# Editing a minibinder against a bacterial DUF2489 domain-containing protein

Target sequence: MKMRHKEYIEKQRKRAANVAIGMLDGSIHYLEGAIELSSLRFEVGLPEDDKDFLAFTGVASEVDHLPIGAPRQYWSQEALYRHEPEIQQSIRWAKKISLSECKSIVARFNA

Starting binder, 63 residues: SERRRELARRLWILEYLYDKLARQLANGEIEGEEEIEEAREALEELERYMARARRQIREVDAQ

In silico complex, binder last:
Amino acid sequence: MKMRHKEYIEKQRKRAANVAIGMLDGSIHYLEGAIELSSLRFEVGLPEDDKDFLAFTGVASEVDHLPIGAPRQYWSQEALYRHEPEIQQSIRWAKKISLSECKSIVARFNA
Amino acid sequence: SERRRELARRLWILEYLYDKLARQLANGEIEGEEEIEEAREALEELERYMARARRQIREVDAQ
């Protein structure tokens, strides 16, 4: 089954809004959401330097060494424990630099 | 090299984010003692990330 290009973009925009909503209300891990939003920037029919998605590209880039999401299953419990403080600090700075962009993405694509 | 270009783009993004947050703080757009403190901490983290990216670029340039 092949989805038409415009339908795919609209689906990906809705996905981006849903991820951003979850990041705002805490139902989605903020760094996992940021990584997903960074990946979605290629699929939402916008320039690659869109300011809202650029923030999440910055976040994703700086946390790519941390065990976030599915990769955690391949790490020892000791390594996960050692990295948890850095993960928590990363959430704090990521929110400070990108929370308004979450709200912008919701407004652009959920309305 | 491709790695150097990736690091340079990463550094550019970090500088953009730093300048945006620093301006918001300087212009009084962030209110509340806790929020201001968190913004300053985030600026310190961004400074560390930029320093790391600059070091990595120097390491690539030395190879």

The site on the DUF2489 protein was mostly helical. It combined nonpolar residues (L54, A55, W93, I97) with polar ones (S61, Q89, S100) and charges (including K51, E62, R92, K96 and E101). The binder's first helix ran past target L54, A55 and S61, while its second covered target Q89, W93 and K96. Every structure and outcome here was computed, and none was measured.

## 1. Y16K+Y49S

This variant was predicted to bind worse than the start. On helix 1, Y16 had rested on target L54, but lysine found no stable partner. On helix 2, serine replaced Y49's packing against target E62 and W93 with a hydrogen bond to E62. Either missing ring could have accounted for the decline.

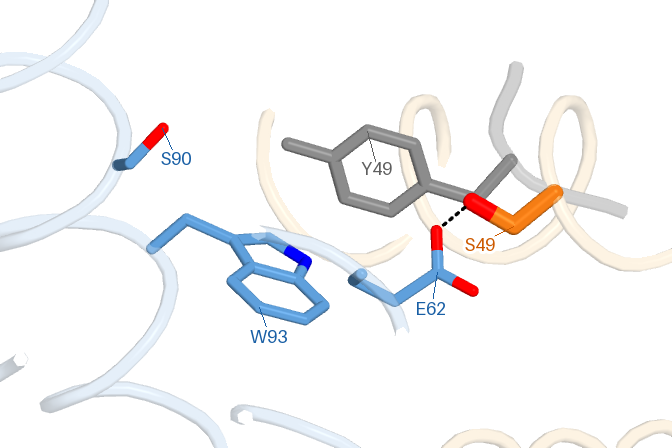
Y49S beside target E62, S90 and W93, with the old side chain gray, the new one orange and target residues blue. The close-ups each come from a single predicted structure, whose polar contacts are dashed; the description keeps to bonds found in a majority of the models.

## 2. R10Y+K20D

Against the start, R10Y+K20D was predicted to be far weaker. Binder R10 and K20, both on helix 1, had formed salt bridges with target E62 and E101, respectively. The variant could not be placed reliably, but removing both positive charges and putting an acid near E101 plausibly spoiled the charge match.

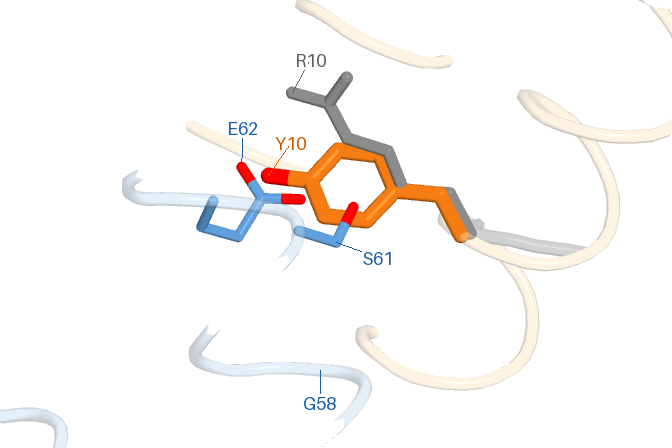
R10Y near target G58, S61 and E62, with the variant laid onto the earlier pose.

## 3. Y16R+Y49M

The modelled interface for Y16R+Y49M was worse than the starting one. Arginine still touched target L54, and methionine target E62 and W93. Elsewhere, binder L21 and A39 left target K96, and E45 lost its hydrogen bond to target Q89. Flexible chains may have supported the interface less well than rings.

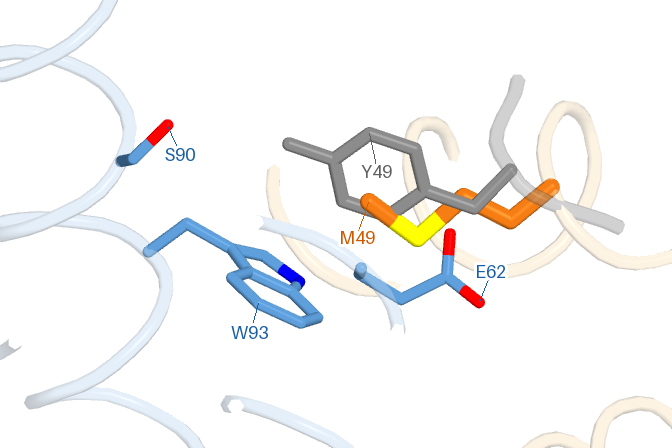
Y49M with target E62, S90 and W93.

## 4. Y16W

Predicted binding dropped with Y16W. The larger ring lay against target K51 and A55 instead of L54, while binder L21 and A39 lost contact with target K96. Its bulk may have shifted how the binder sat.

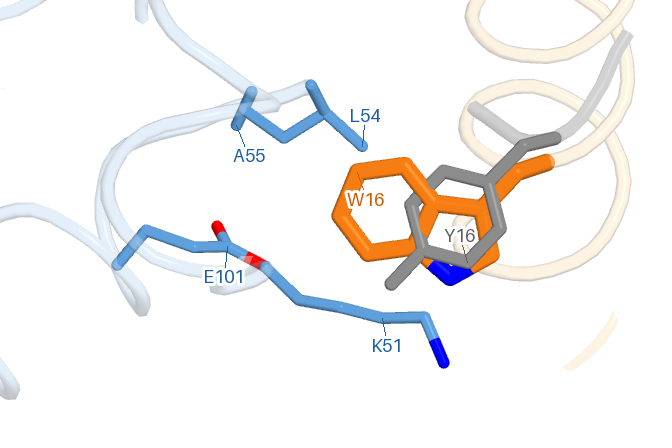
Y16W with target K51, L54, A55 and E101.

## 5. L21A+Y49V

Swapping in L21A+Y49V left a far weaker predicted binder, with no dependable placement. Both edits shrank side chains that had met the target, L21 at target K96 and Y49 at target E62 and W93. Lost packing was a plausible cause, though neither edit was tested alone.

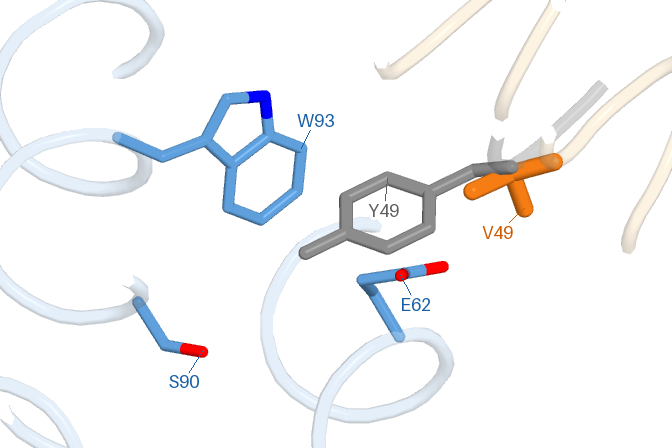
Y49V with target E62, S90 and W93.

## 6. Y49I

The Y49I variant was predicted to bind better and became the best design so far. Isoleucine kept the contacts with target E62 and W93, so these did not require a ring. Binder L17 gained packing with target I97, and E38 replaced A39 in packing against target K96, although R52 lost its salt bridge to target E62. A compact nonpolar side chain may have let the helices settle more favorably.

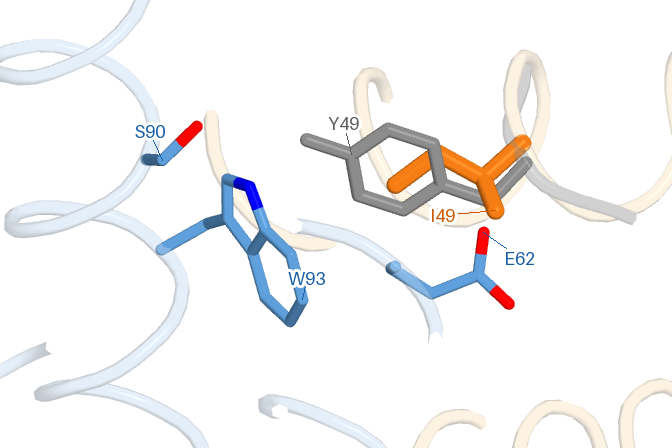
Y49I with target E62, S90 and W93.

## 7. Y16W with Y49I in place

Compared with the best design so far, Y16W was far weaker in prediction. Tryptophan retained the tyrosine's contacts, now target K51 and L54, and added A55. The contacts did not explain the loss.

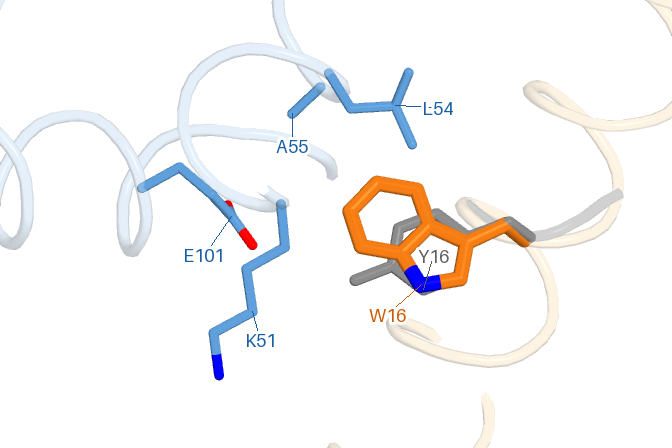
Y16W among target K51, L54, A55 and E101.

## 8. I13L

The computed interface for I13L was about as good as that of the Y49I design, which was retained. On helix 1, leucine touched target L54 and T57 as isoleucine had, and also reached G58. This patch apparently accepted either nonpolar shape.

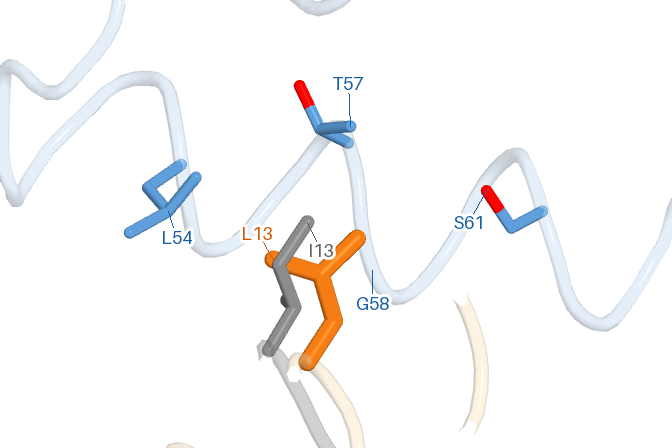
I13L with target L54, T57, G58 and S61.

## 9. E45Q

Given E45Q, predicted binding fell steeply. This helix 2 residue still lay against target W93 but lost its hydrogen bond to target Q89. Binder L17 also left target I97, though R52 regained its salt bridge. The lost contacts may have mattered in this particular sequence.

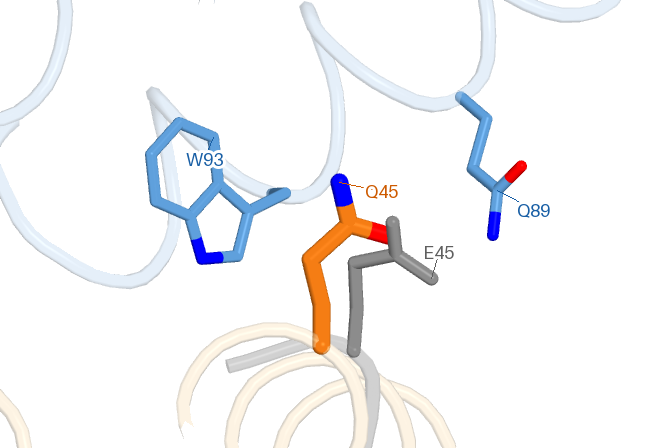
E45Q with target Q89 and W93.

## 10. R10K+E45Q

Swapping in R10K+E45Q gave a stronger predicted binder, and both edits were carried forward with Y49I. Lysine preserved the salt bridge to target E62 and hydrogen-bonded to S61, where arginine had packed. Q45 again lacked the bond to target Q89, so that bond was not essential. Binder R9 gained contacts with target E48 and L54, and W12 with target K51, while some other packing was lost.

Since E45Q alone had hurt, R10K made the difference in its presence, perhaps by repositioning helix 1. R10K was not tested without it.

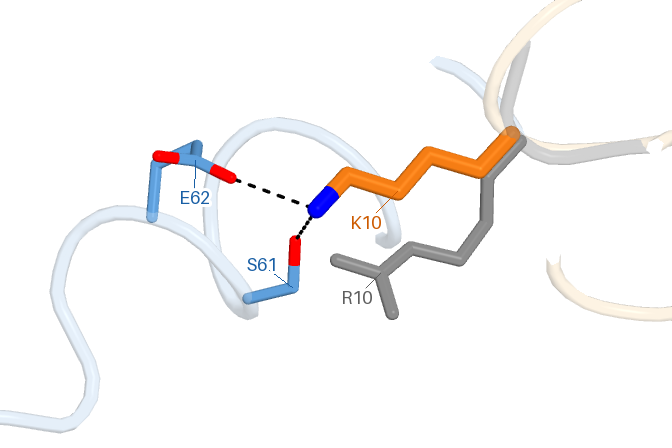
R10K near target S61 and E62, with the old binder laid onto the new pose.

## 11. E6A

The E6A variant was predicted to bind worse than the best design so far. On helix 1, E6 had only grazed target R41, and alanine made no lasting contact. Opposite charges attract at a distance, so the glutamate may have helped without forming a salt bridge.

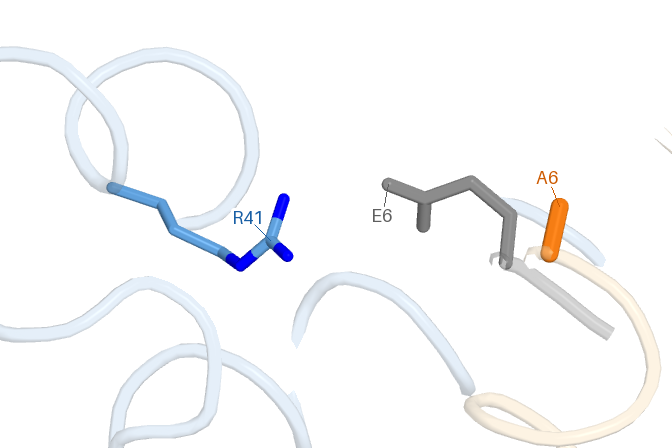
E6A near target R41.

## 12. R52K

Against the best design so far, R52K was predicted to be roughly equivalent and was not kept. On helix 2, arginine had paired with target E62, whereas lysine had no steady partner. That bridge seemed dispensable, perhaps because binder K10 also served E62.

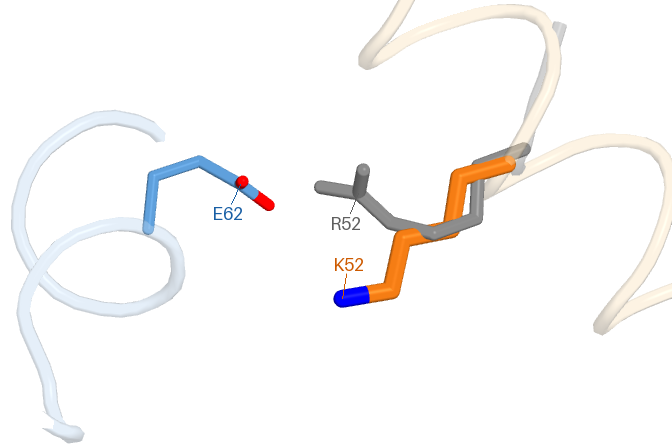
R52K near target E62.

## 13. L17V

The modelled interface for L17V was far worse than that of the best design so far. From helix 1, leucine had spanned target A55 and I97, but valine reached only I97. The shorter chain probably left a gap, and valine's lower preference for helices may have added to the cost.

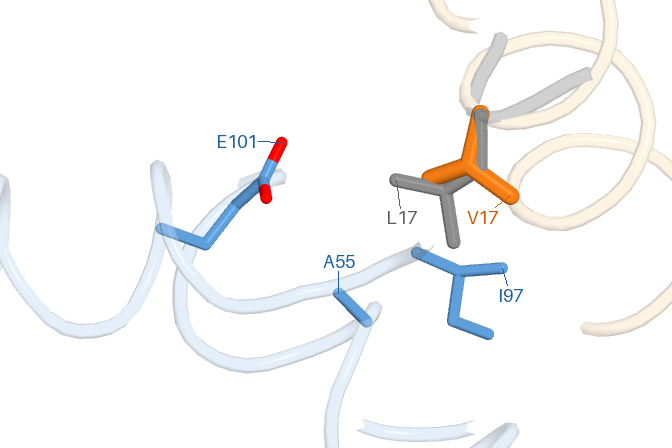
L17V with target A55, I97 and E101.

## 14. L46S

Predicted binding rose with L46S, which was carried forward. On helix 2, leucine's contact with target I97 gave way to a serine hydrogen bond with target W93, whose ring carries an NH donor. Binder A42 gained packing with W93, K10 with target S61 and L17 with target E101, although R9 lost its recent gains. The new bond, the reduced bulk or both may have helped.

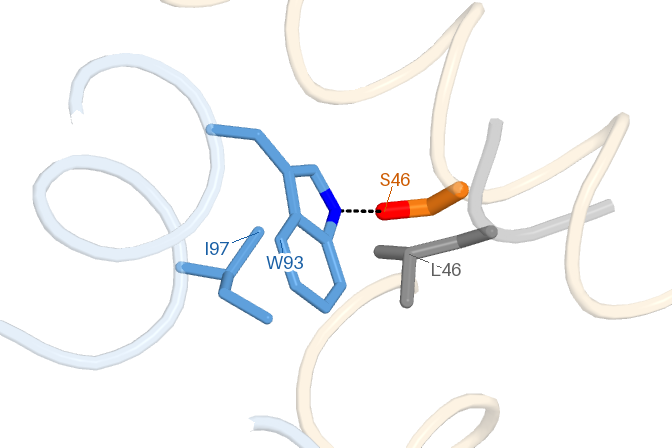
L46S with target W93 and I97.

## 15. E41H

Swapping in E41H left an about equally good predicted binder, so E41 stayed. This helix 2 position traded a salt bridge with target R92 for a hydrogen bond and packing with target Q89. Some neighboring packing disappeared, and the gains and losses apparently balanced.

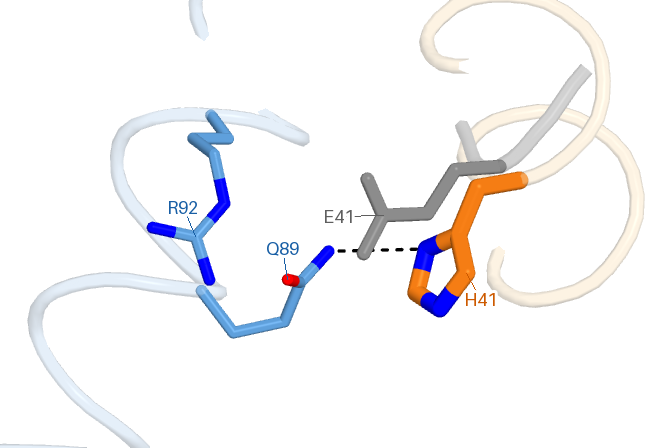
E41H with target Q89 and R92.

## 16. K10L

The K10L variant was predicted to bind about the same and was not adopted. Leucine gave up target S61 and E62, salt bridge included, and leaned on T57, while binder R9 returned to target L54. New packing may have compensated for the missing charge.

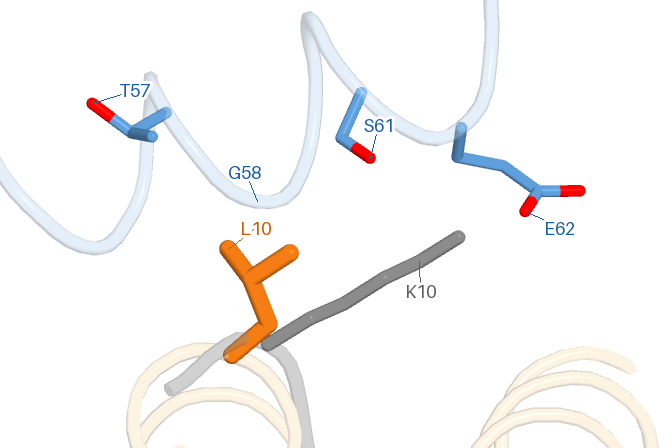
K10L with target T57, G58, S61 and E62.

## 17. E35I+I49L

Relative to the best design so far, E35I+I49L was predicted to be far weaker. On helix 2, E35 had formed a salt bridge with target K96, which isoleucine merely brushed. L49 still met target E62 and W93, while contacts along helix 1 rearranged. Losing the charge pair was a plausible cause, but leucine's different shape could also have contributed.

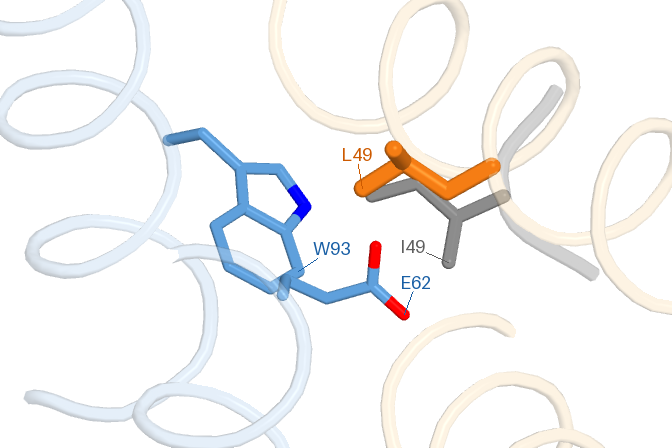
I49L with target E62 and W93.

## 18. L21Y

The computed interface for L21Y roughly matched that of the best design so far, and L21 stayed. Both side chains rested against target K96, suggesting that the lysine's hydrocarbon stem accepted either an aliphatic or an aromatic partner.

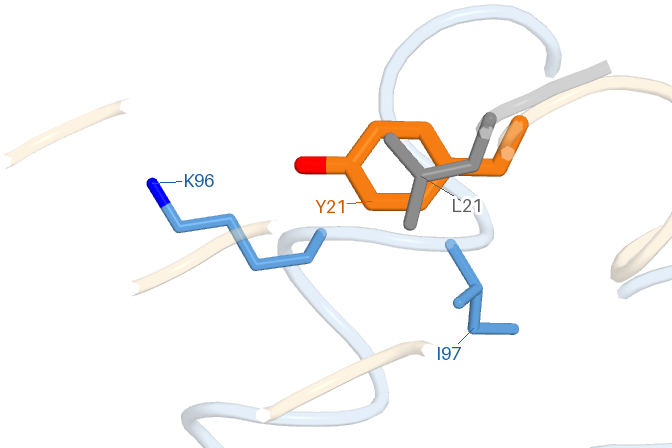
L21Y with target K96 and I97.

## The final design

The best design overall carried R10K+E45Q+L46S+Y49I. It was predicted to bind far better than the start, with a confidently modelled interface.

Final sequence: SERRRELARKLWILEYLYDKLARQLANGEIEGEEEIEEAREALEQSERIMARARRQIREVDAQ

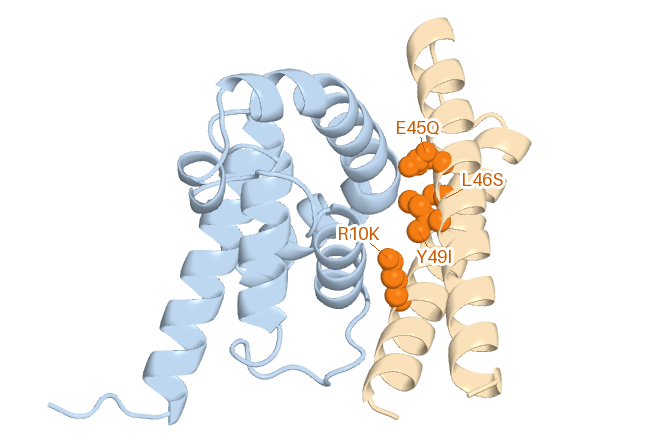
The final complex, with the target pale blue, the binder pale orange and side chains that differ from the start as orange spheres.

## What this target wants

On binder helix 1, the predictions favored nonpolar packing from W12, I13, Y16 and L17 across target K51, L54, A55 and I97. Position 17 appeared to need leucine's reach, and tyrosine fared best at 16. Position 13 also accepted leucine, and 21 tyrosine.

On helix 2, they favored smaller side chains around target W93: a hydrogen-bonding serine at 46 and isoleucine at 49. Glutamine at 45 hurt alongside R10 but was part of an improvement alongside K10.

The favored design also matched charges, pairing binder K20 with target E101 and binder E35 with target K96. Variants that broke these pairs fared far worse, though each carried a second edit. Salt bridges from binder positions 10, 41 and 52 were individually replaceable.

The predictions argued against tryptophan at 16, valine at 17 and alanine in place of the acid at 6, and against shrinking 21 and 49 together or removing the positive charges at both 10 and 20.